Redesigning a nanobody against FeoA

The target was the archaeal iron transporter FeoA: MTMESPRSIDRDCSDDSSVGSSVPVAFLKKGEYGKVVNISGKREIKTYLEGLGFIRGTSVRIINNDSSGHILEVKGSRIAIDDGMAMKIMVSL

The starting nanobody, numbered sequentially along its chain, was: EVQLVESGGGLVQPGGSLRLSCAASGRISSRGIMGWYRQAPGKGRELVAGISLSGGIKGYADSVKGRFTISRDNAKNTLYLQMNSLRPEDTAVYYCAFIERPSSSPGGGATAYWGQGTLVTVSS

Modelled complex:
């Protein structure tokens, strides 16, 4: 998550909440959609998931999220990921 | 309109426990997610734990897994966060959130409701 640097008493802005409206894709049910906002975690994981198509603005649909794992549809491809990675893909609903 | 009110924050020594509560007023639909987020000084707001309202799926940030437990009492419209084995790095303002999927608008319309926050300080 990117930390916001500039805060000023002169501006009295309350814009910290933008990141908090996103949820992990792991919480979505079969057939639901989300748009990628961010990927949390280490740079290596972020690079890997972005390479699979999970980049900001991309729509993701849940194909299956049962005990066998998470199968997601992104850019027309079906991608299987484990629970740990599904908790790192932050989406807006 | 949904309103969320957090309680249970305070000062606690390392290794201690706290239980946060989030009372929700108004109708909480099953098409959403409730969760706890936290913001430490100088850092962005991060997810701590969440629960899907339709399926009861729970998830935790790696930093709190095994120490924190999220739960919900549907009859009382209340979300809880049990925090055990607290560490100084858990010090933050904790926010309750309800994030509701829009009924008909793809891609732009989730409504997020936030509480005002409750401060948790872990210090000797």
């Amino acid at each position: 998550m990117t930390m916001e640097s500039p805060r000023s008493i002169d501006r009295d802005c309350s814009d910290d909440s933008s990141v908090g409206s996103s949820v992990p894709v792991a919480f979505l049910k079969k057939g639901e959609y989300g748009k990628v906002v961010n990927i949390s975690g280490k740079r290596e994981i972020k690079t890997y998931l972005e390479g699979l198509g999970f980049i900001r603005g991309t729509s993701v649909r849940i194909i299956n999220n049962d005990s066998s794992g998470h199968i997601l549809e992104v850019k027309g491809s079906r991608i299987a990921i484990d629970d740990g990675m599904a908790m790192k893909i932050m989406v807006s609903l | 309109e949904v309103q969320l009110v957090e309680s249970g924050g305070g000062l606690v020594q390392p290794g201690g426990s706290l239980r946060l509560s989030c009372a929700a007023s108004g109708r909480i639909s099953s098409r959403g997610i409730m969760g706890w987020y936290r913001q430490a000084p100088g850092k962005g707001r991060e997810l701590v734990a969440g629960i899907s309202l339709s399926g009861g799926i729970k998830g935790y940030a790696d930093s709190v897994k095994g120490r924190f437990t999220i739960s919900r009492d549907n009859a009382k419209n209340t979300l809880y966060l049990q925090m055990n084995s607290l560490r100084p790095e858990d010090t933050a303002v904790y926010y309750c959130a309800f994030i509701e999927r829009p009924s008909s608008s793809p891609g732009g319309g989730a409504t997020a409701y936030w509480g005002q926050g409750t401060l948790v300080t872990v210090s000797s």

All structures and binding outcomes here are computational predictions, not measurements.

The first trial made two substitutions in the binder's CDR2, S54K and G59I. The predicted verdict was a far worse binder than the starting design. S54 had only grazed the target's K29, and G59 had sat at the edge of the target's F27 and M87. The variant had no reliable pose, so its contacts could not be read. Lysine may have been repelled by K29, or isoleucine may have needed room that glycine did not. The starting design remained the incumbent, the best design so far.

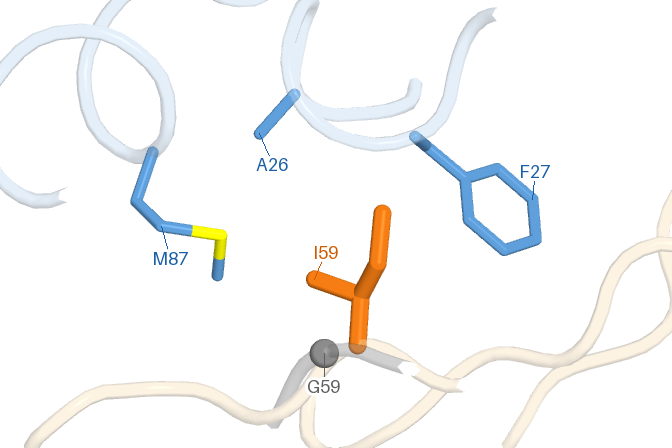
G59I near the target's A26, F27 and M87, with the old side chain gray, the new one orange and target residues blue. In every panel, a dashed line is a polar contact in that particular model; some don't hold up in repeat predictions, and the text doesn't count them.

The second trial combined I57R in CDR2 with A112R in CDR3. Against FeoA, this variant was predicted to be a better binder than the incumbent. I57 had rested on the target's F27. Arginine kept that contact, added packing on A26 and formed a salt bridge with D83, as suits a long side chain with a greasy stem and a charged tip. R112 hydrogen-bonded to the target's S21, which alanine had hardly reached. The pose shifted, the binder's Y37 engaged S21 too, and its A110 made a backbone hydrogen bond with the target's L93. Either arginine could have driven the gain, and both were carried forward.

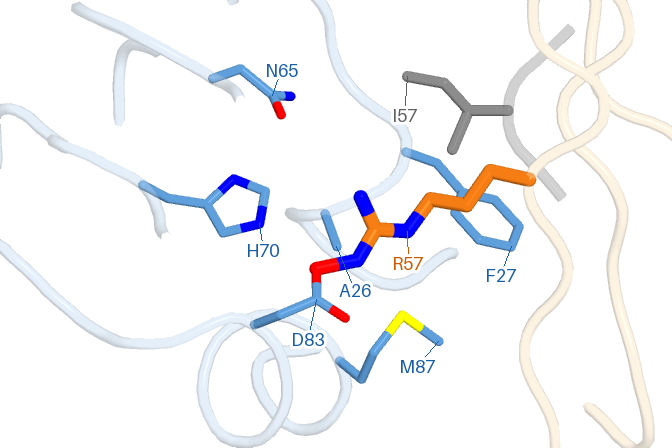
I57R with the target's A26, F27, N65, H70, D83 and M87.

Next came I99L in CDR3. When binding was modelled, the variant held the target less strongly than the incumbent. I99 had lain loosely against the target's S21, V23 and L93, whereas leucine packed on L93. The pose moved, and although the binder's R112 gained packing on S21, its A110 lost the backbone hydrogen bond to L93. Moving the side chain's branch point may have bought local packing at the expense of the loop's fit. Isoleucine stayed.

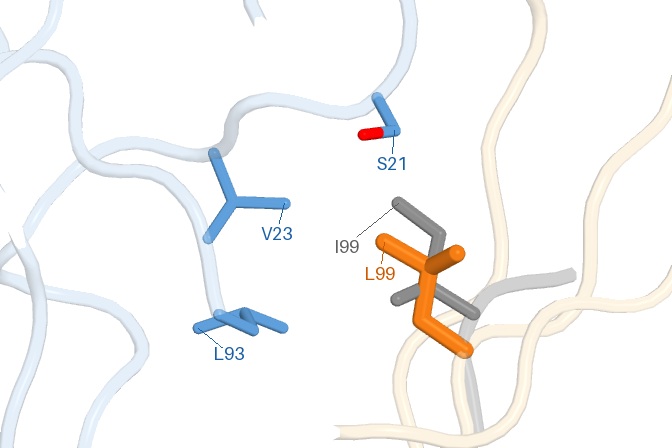
I99L with the target's S21, V23 and L93.

The complex bearing I33T in CDR1 and S105P in CDR3 was predicted to be looser than the incumbent's. I33 had packed on the target's V23 and F27, but threonine kept only F27. Proline, like serine, just brushed the target's Y33. In the shifted pose the binder's R57 and R101 found new hydrogen bonds, while Y37 lost its bond to the S21 backbone and P106 came off Y33. A hydroxyl is plausibly a poor match for the greasy V23 and F27, though the proline may also have cost something. Neither was kept.

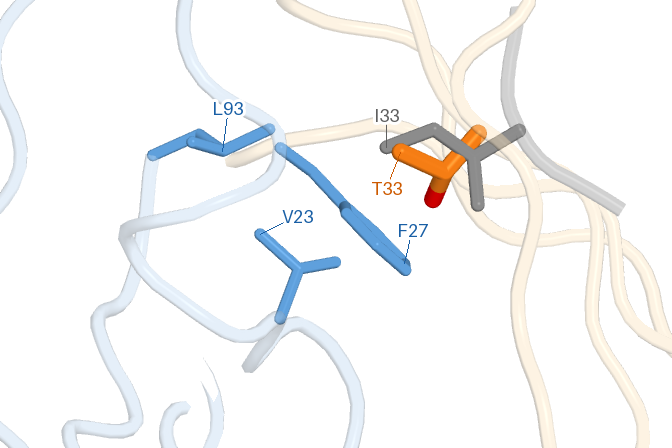
I33T with the target's V23, F27 and L93.

The following trial, I51V in CDR2, was probably a neutral change by the prediction. Both side chains made only glancing contact with the target's F27, so there was apparently little to lose by trimming a carbon. The pose shifted and the binder's R57 stopped packing on the target's A26. The incumbent stood.

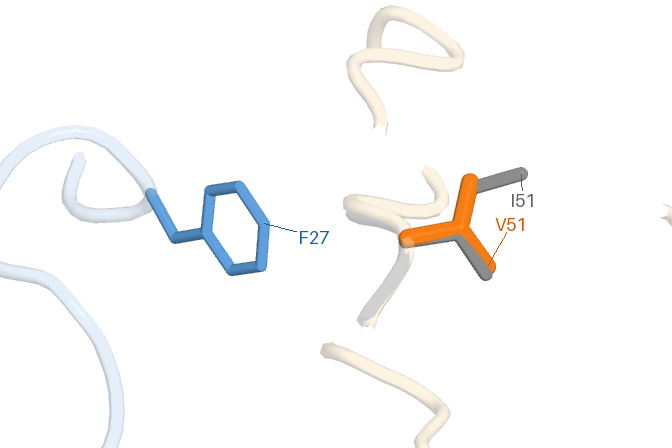
I51V beside the target's F27.

With S52R and S54G in CDR2, the variant was computed to be about as good a binder as the incumbent. S52 had packed on the target's F27. Arginine hydrogen-bonded to that residue's backbone, formed a salt bridge with E32 and packed on K29, which also brought two positive charges close together. Glycine gave up the hydrogen bond from S54 to K29, and the binder's R57 lost its packing on A26. Gains and costs may have cancelled, and the pair was not adopted.

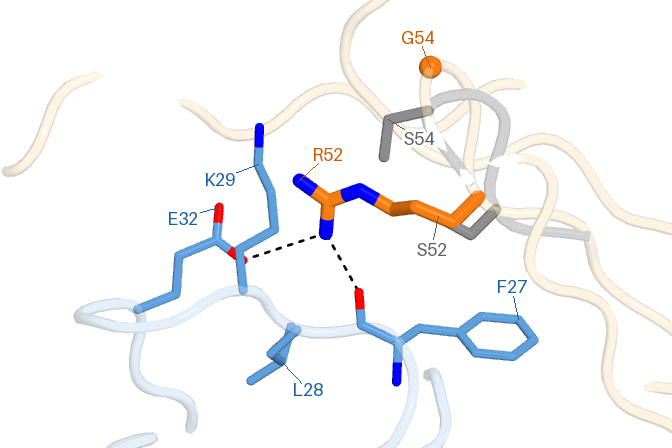
S52R and S54G with the target's F27, L28, K29 and E32.

Another trial paired I33L in CDR1 with S54T in CDR2. The variant was expected to bind less strongly than the incumbent. I33 had packed on the target's V23 and F27, and S54 had hydrogen-bonded to K29, but no dependable pose emerged to show what their replacements did. Both substitutions preserve chemistry while changing shape, which hints that shape mattered at one site or both. They were dropped.

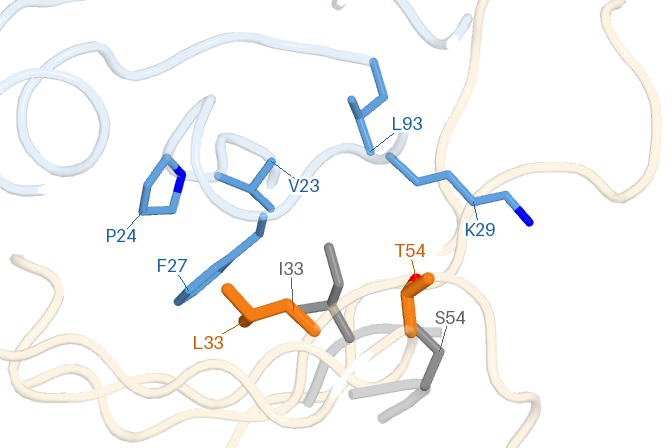
I33L and S54T with the target's V23, P24, F27, K29 and L93.

With I33V alone, the modelled complex was tighter than the incumbent's. Valine packed on the target's V23 and F27, just as isoleucine had, and the differences lay elsewhere. The pose shifted, the binder's S52 hydrogen-bonded to the F27 backbone, and R101 bonded to the backbone of the target's Y33 and packed on L93, while R57 left A26. Valine is shorter than isoleucine or leucine and lacks threonine's hydroxyl, so it may have let the neighbouring loops settle while keeping the contact hydrophobic. This variant became the incumbent.

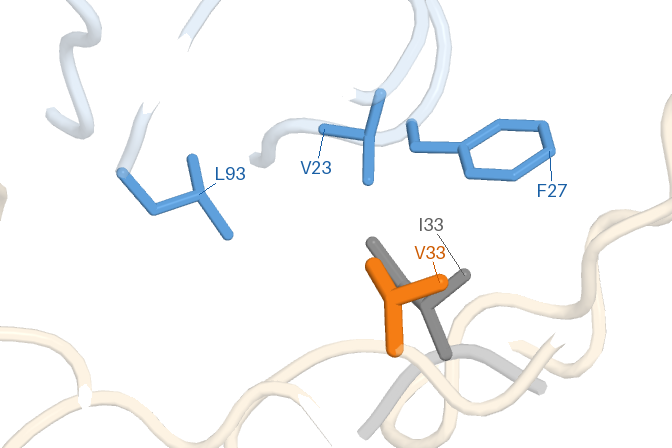
I33V with the target's V23, F27 and L93.

S54E in CDR2 and P106N in CDR3 together gave what was predicted to be a worse binder. Glutamate packed on the target's K29, as serine had, without forming the salt bridge their charges might suggest. P106 had packed on the target's Y33 and shared a backbone hydrogen bond with it, whereas asparagine made no lasting contact. The binder's R57 and R101 gained contacts, but Y37 and S52 lost hydrogen bonds to the target's backbone, and I99 came off L93. Losing proline's rigid ring may have loosened CDR3, though glutamate could share the blame. Both were discarded.

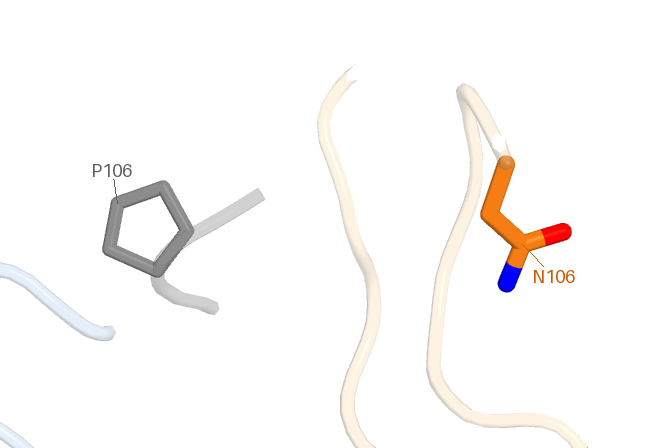
P106N, with the old binder laid onto the new pose and no target residue close enough to be drawn.

The G109P variant, altered in CDR3, was also predicted to be a worse binder of FeoA than the incumbent. Glycine and proline each only skimmed the target's L93. Further along the loop, however, R101 lost its packing and salt bridge with the target's E32, and P106 lost its backbone bond to Y33. Proline restricts the backbone far more than glycine, and may have bent the loop away from those partners. Glycine stayed.

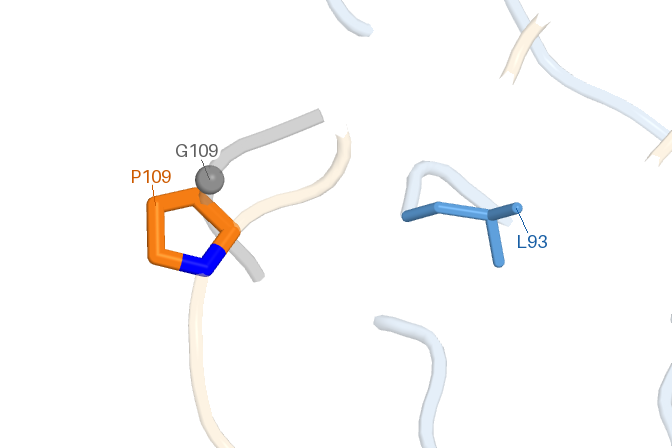
G109P beside the target's L93.

G59I then returned in CDR2, alongside P106W in CDR3. In the calculation, this variant bound far less strongly than the incumbent. G59 had been in marginal contact with the target's F27 and M87, and P106 had held Y33, but the new residues could not be placed with confidence. Both designs containing G59I had now done very badly, which suggested there was little room at position 59, although the substitution was never tested alone. The incumbent was unchanged.

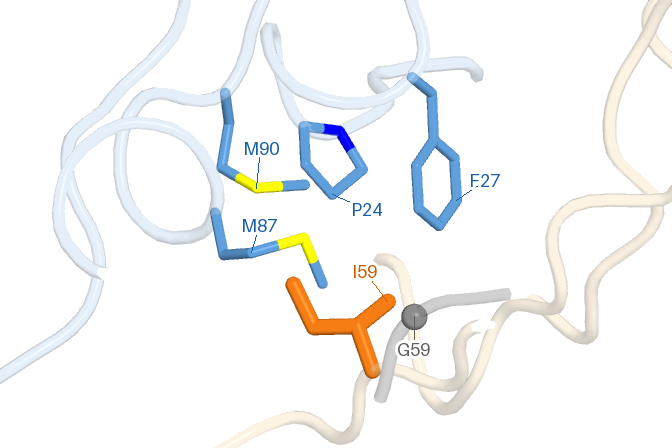
G59I with the target's P24, F27, M87 and M90.

The complex carrying S54E and R57K, both in CDR2, was computed to be looser than the incumbent's. Lysine preserved arginine's packing on the target's F27 and its salt bridge with D83, while glutamate had a fainter contact with K29 than serine. The binder's R101 gained packing on K29, but Y37, S52 and I99 lost the same contacts as in the earlier S54E trial. That repetition cast suspicion on glutamate without clearing lysine. Neither was retained.

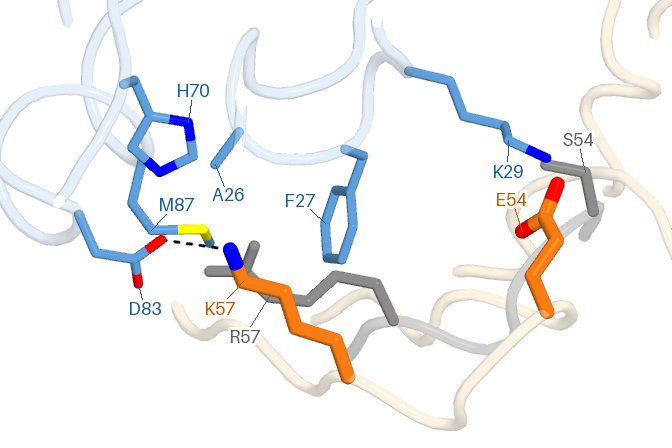
R57K and S54E with the target's A26, F27, K29, H70, D83 and M87.

For G107P in CDR3, the prediction was a roughly neutral change. Glycine had made a hydrogen bond from its backbone to the target's Y33, and proline instead packed on Y33 and G34. The neighbouring P106 lost both its packing and its backbone bond with Y33. One set of contacts seemed to have replaced another, and the incumbent stayed.

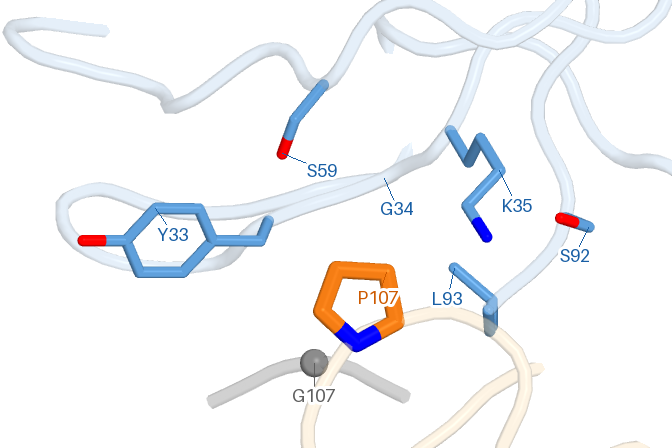
G107P with the target's Y33, G34, K35, S59, S92 and L93.

Combining S52N in CDR2 with R112P in CDR3 gave a variant modelled as a worse binder than the incumbent. Asparagine kept serine's hydrogen bond to the target's F27 backbone and added one to E32, but no longer packed on F27. Proline packed on the target's S21, having no donor to replace arginine's hydrogen bond. As the pose shifted, the binder's Y37 lost its hold on S21, and L47 traded the target's M90 for F27. The weakened contact around S21 was a plausible cause, though asparagine may have contributed. Both were rejected.

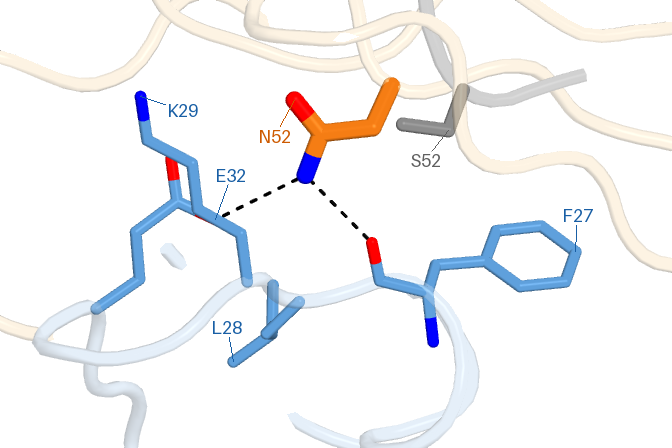
S52N with the target's F27, L28, K29 and E32.

The next trial introduced S52A and G55W in CDR2. This variant was predicted to bind more strongly than the incumbent. Alanine kept serine's packing on the target's F27 but gave up the hydrogen bond to its backbone. G55 had made no consistent contact, whereas tryptophan packed on F27 and K29 and supplied its own bond to the F27 backbone. An indole suits such a site, offering a broad face and a hydrogen bond donor together. The pose shifted, with the binder's I99 leaving S21 and P106 losing its backbone bond to Y33. The new surface plausibly outweighed those losses, though neither substitution was isolated. Both entered the incumbent.

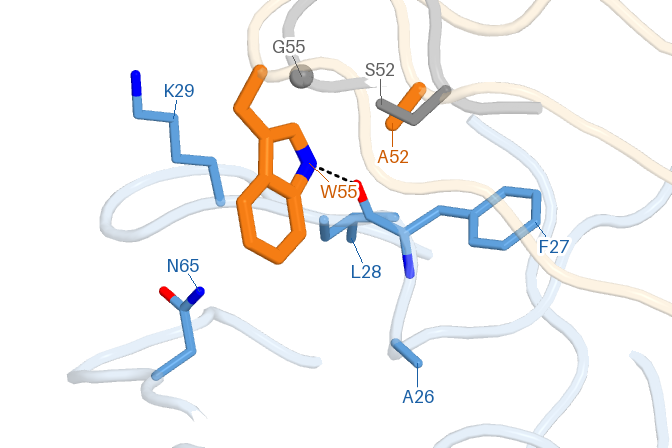
G55W and S52A with the target's A26, F27, L28, K29 and N65.

With G32Y in CDR1 and S54R in CDR2, the predicted complex was far looser than the incumbent's. Where glycine had no stable contact, tyrosine packed on the target's L28, E32 and L93 and hydrogen-bonded to E32. Arginine placed a positive charge near the target's K29, which serine had only grazed, and the pose moved. Repulsion or strain from replacing glycine might have mattered, but the contacts alone did not explain so large a fall. The pair was set aside.

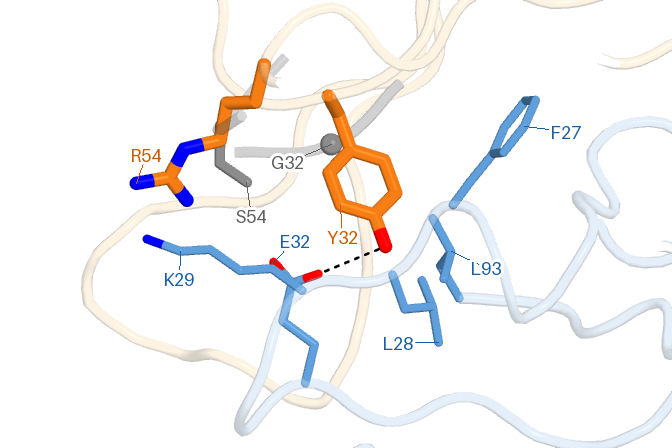
G32Y and S54R with the target's F27, L28, K29, E32 and L93.

G50V and S54H, both in CDR2, made what was expected to be a far worse binder. Valine packed on the target's F27 and histidine on K29, where the old residues had made only light contact. But the pose shifted, and although the binder's I99 regained S21, V33 came off V23 and W55 lost both its packing and its hydrogen bond with F27. The added bulk appeared to displace better contacts than it made. Neither substitution was kept.

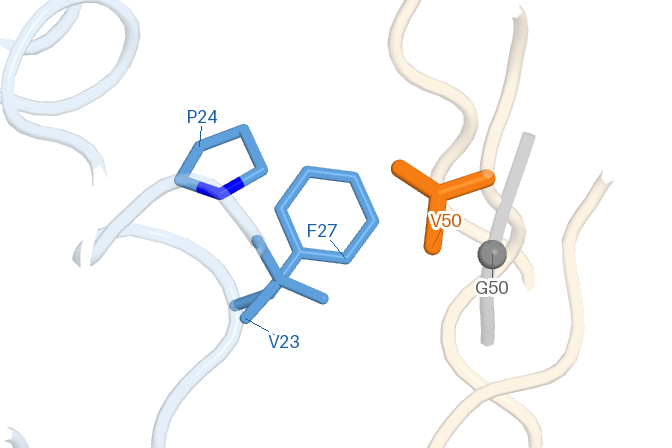
G50V with the target's V23, P24 and F27.

The variant with R101K and G107Q in CDR3 was predicted to bind FeoA about as well as the incumbent. R101 had packed on the target's E32 and formed a salt bridge with it, whereas lysine packed on L93. Position 107 went from brushing L93 to brushing Y33. The binder's I99 gained packing on S21, and W114 lost it on G20. The E32 salt bridge thus seemed dispensable in this combination, and the incumbent held.

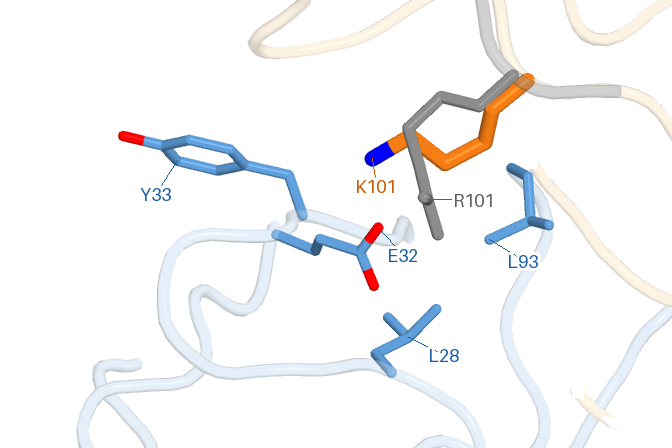
R101K with the target's L28, E32, Y33 and L93.

The best design overall carried I33V, S52A, G55W, I57R and A112R. It was predicted to bind far better than the start, with moderate confidence in the modelled interface.

Its sequence was: EVQLVESGGGLVQPGGSLRLSCAASGRISSRGVMGWYRQAPGKGRELVAGIALSWGRKGYADSVKGRFTISRDNAKNTLYLQMNSLRPEDTAVYYCAFIERPSSSPGGGATRYWGQGTLVTVSS

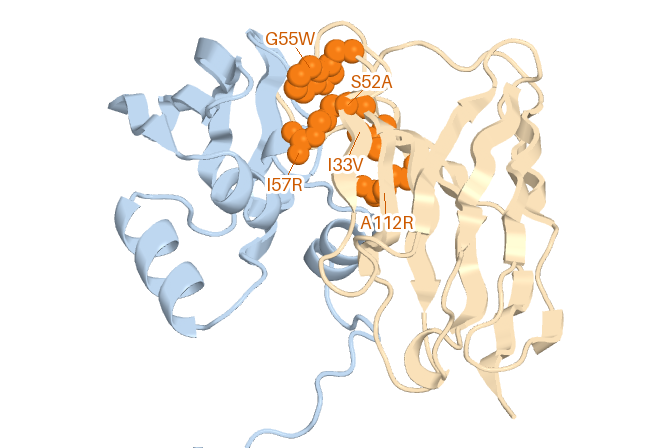
The final complex, with the target pale blue, the binder pale orange and the side chains that differ from the start as orange spheres.

The predictions favor a binder built around FeoA's F27. That meant a small hydrophobic valine at binder position 33, also covering V23, and a tryptophan at 55, paired with alanine at 52, to cover F27 and K29 and bond to the backbone. Arginine at 57 lay across F27 and reached D83. A second patch, the target's G20 to S22, was held by the framework's Y37 and W114 and by R112 in CDR3. Around these, the binder's L47 packed on P24, D62 paired with K88, R101 paired with E32, and the backbone of G108 and G109 bonded to L93.

The predictions also favor keeping isoleucine at binder position 99 and glycine at 109, where single substitutions lost ground. More tentatively, since the evidence came from paired substitutions, they argue against bulk at 32, 50 and 59, anything larger than serine at 54, threonine or leucine at 33, and removing P106 or R112. A new contact was not enough in itself, and what appeared to count was adding one while keeping the hold on F27 and the S21 patch.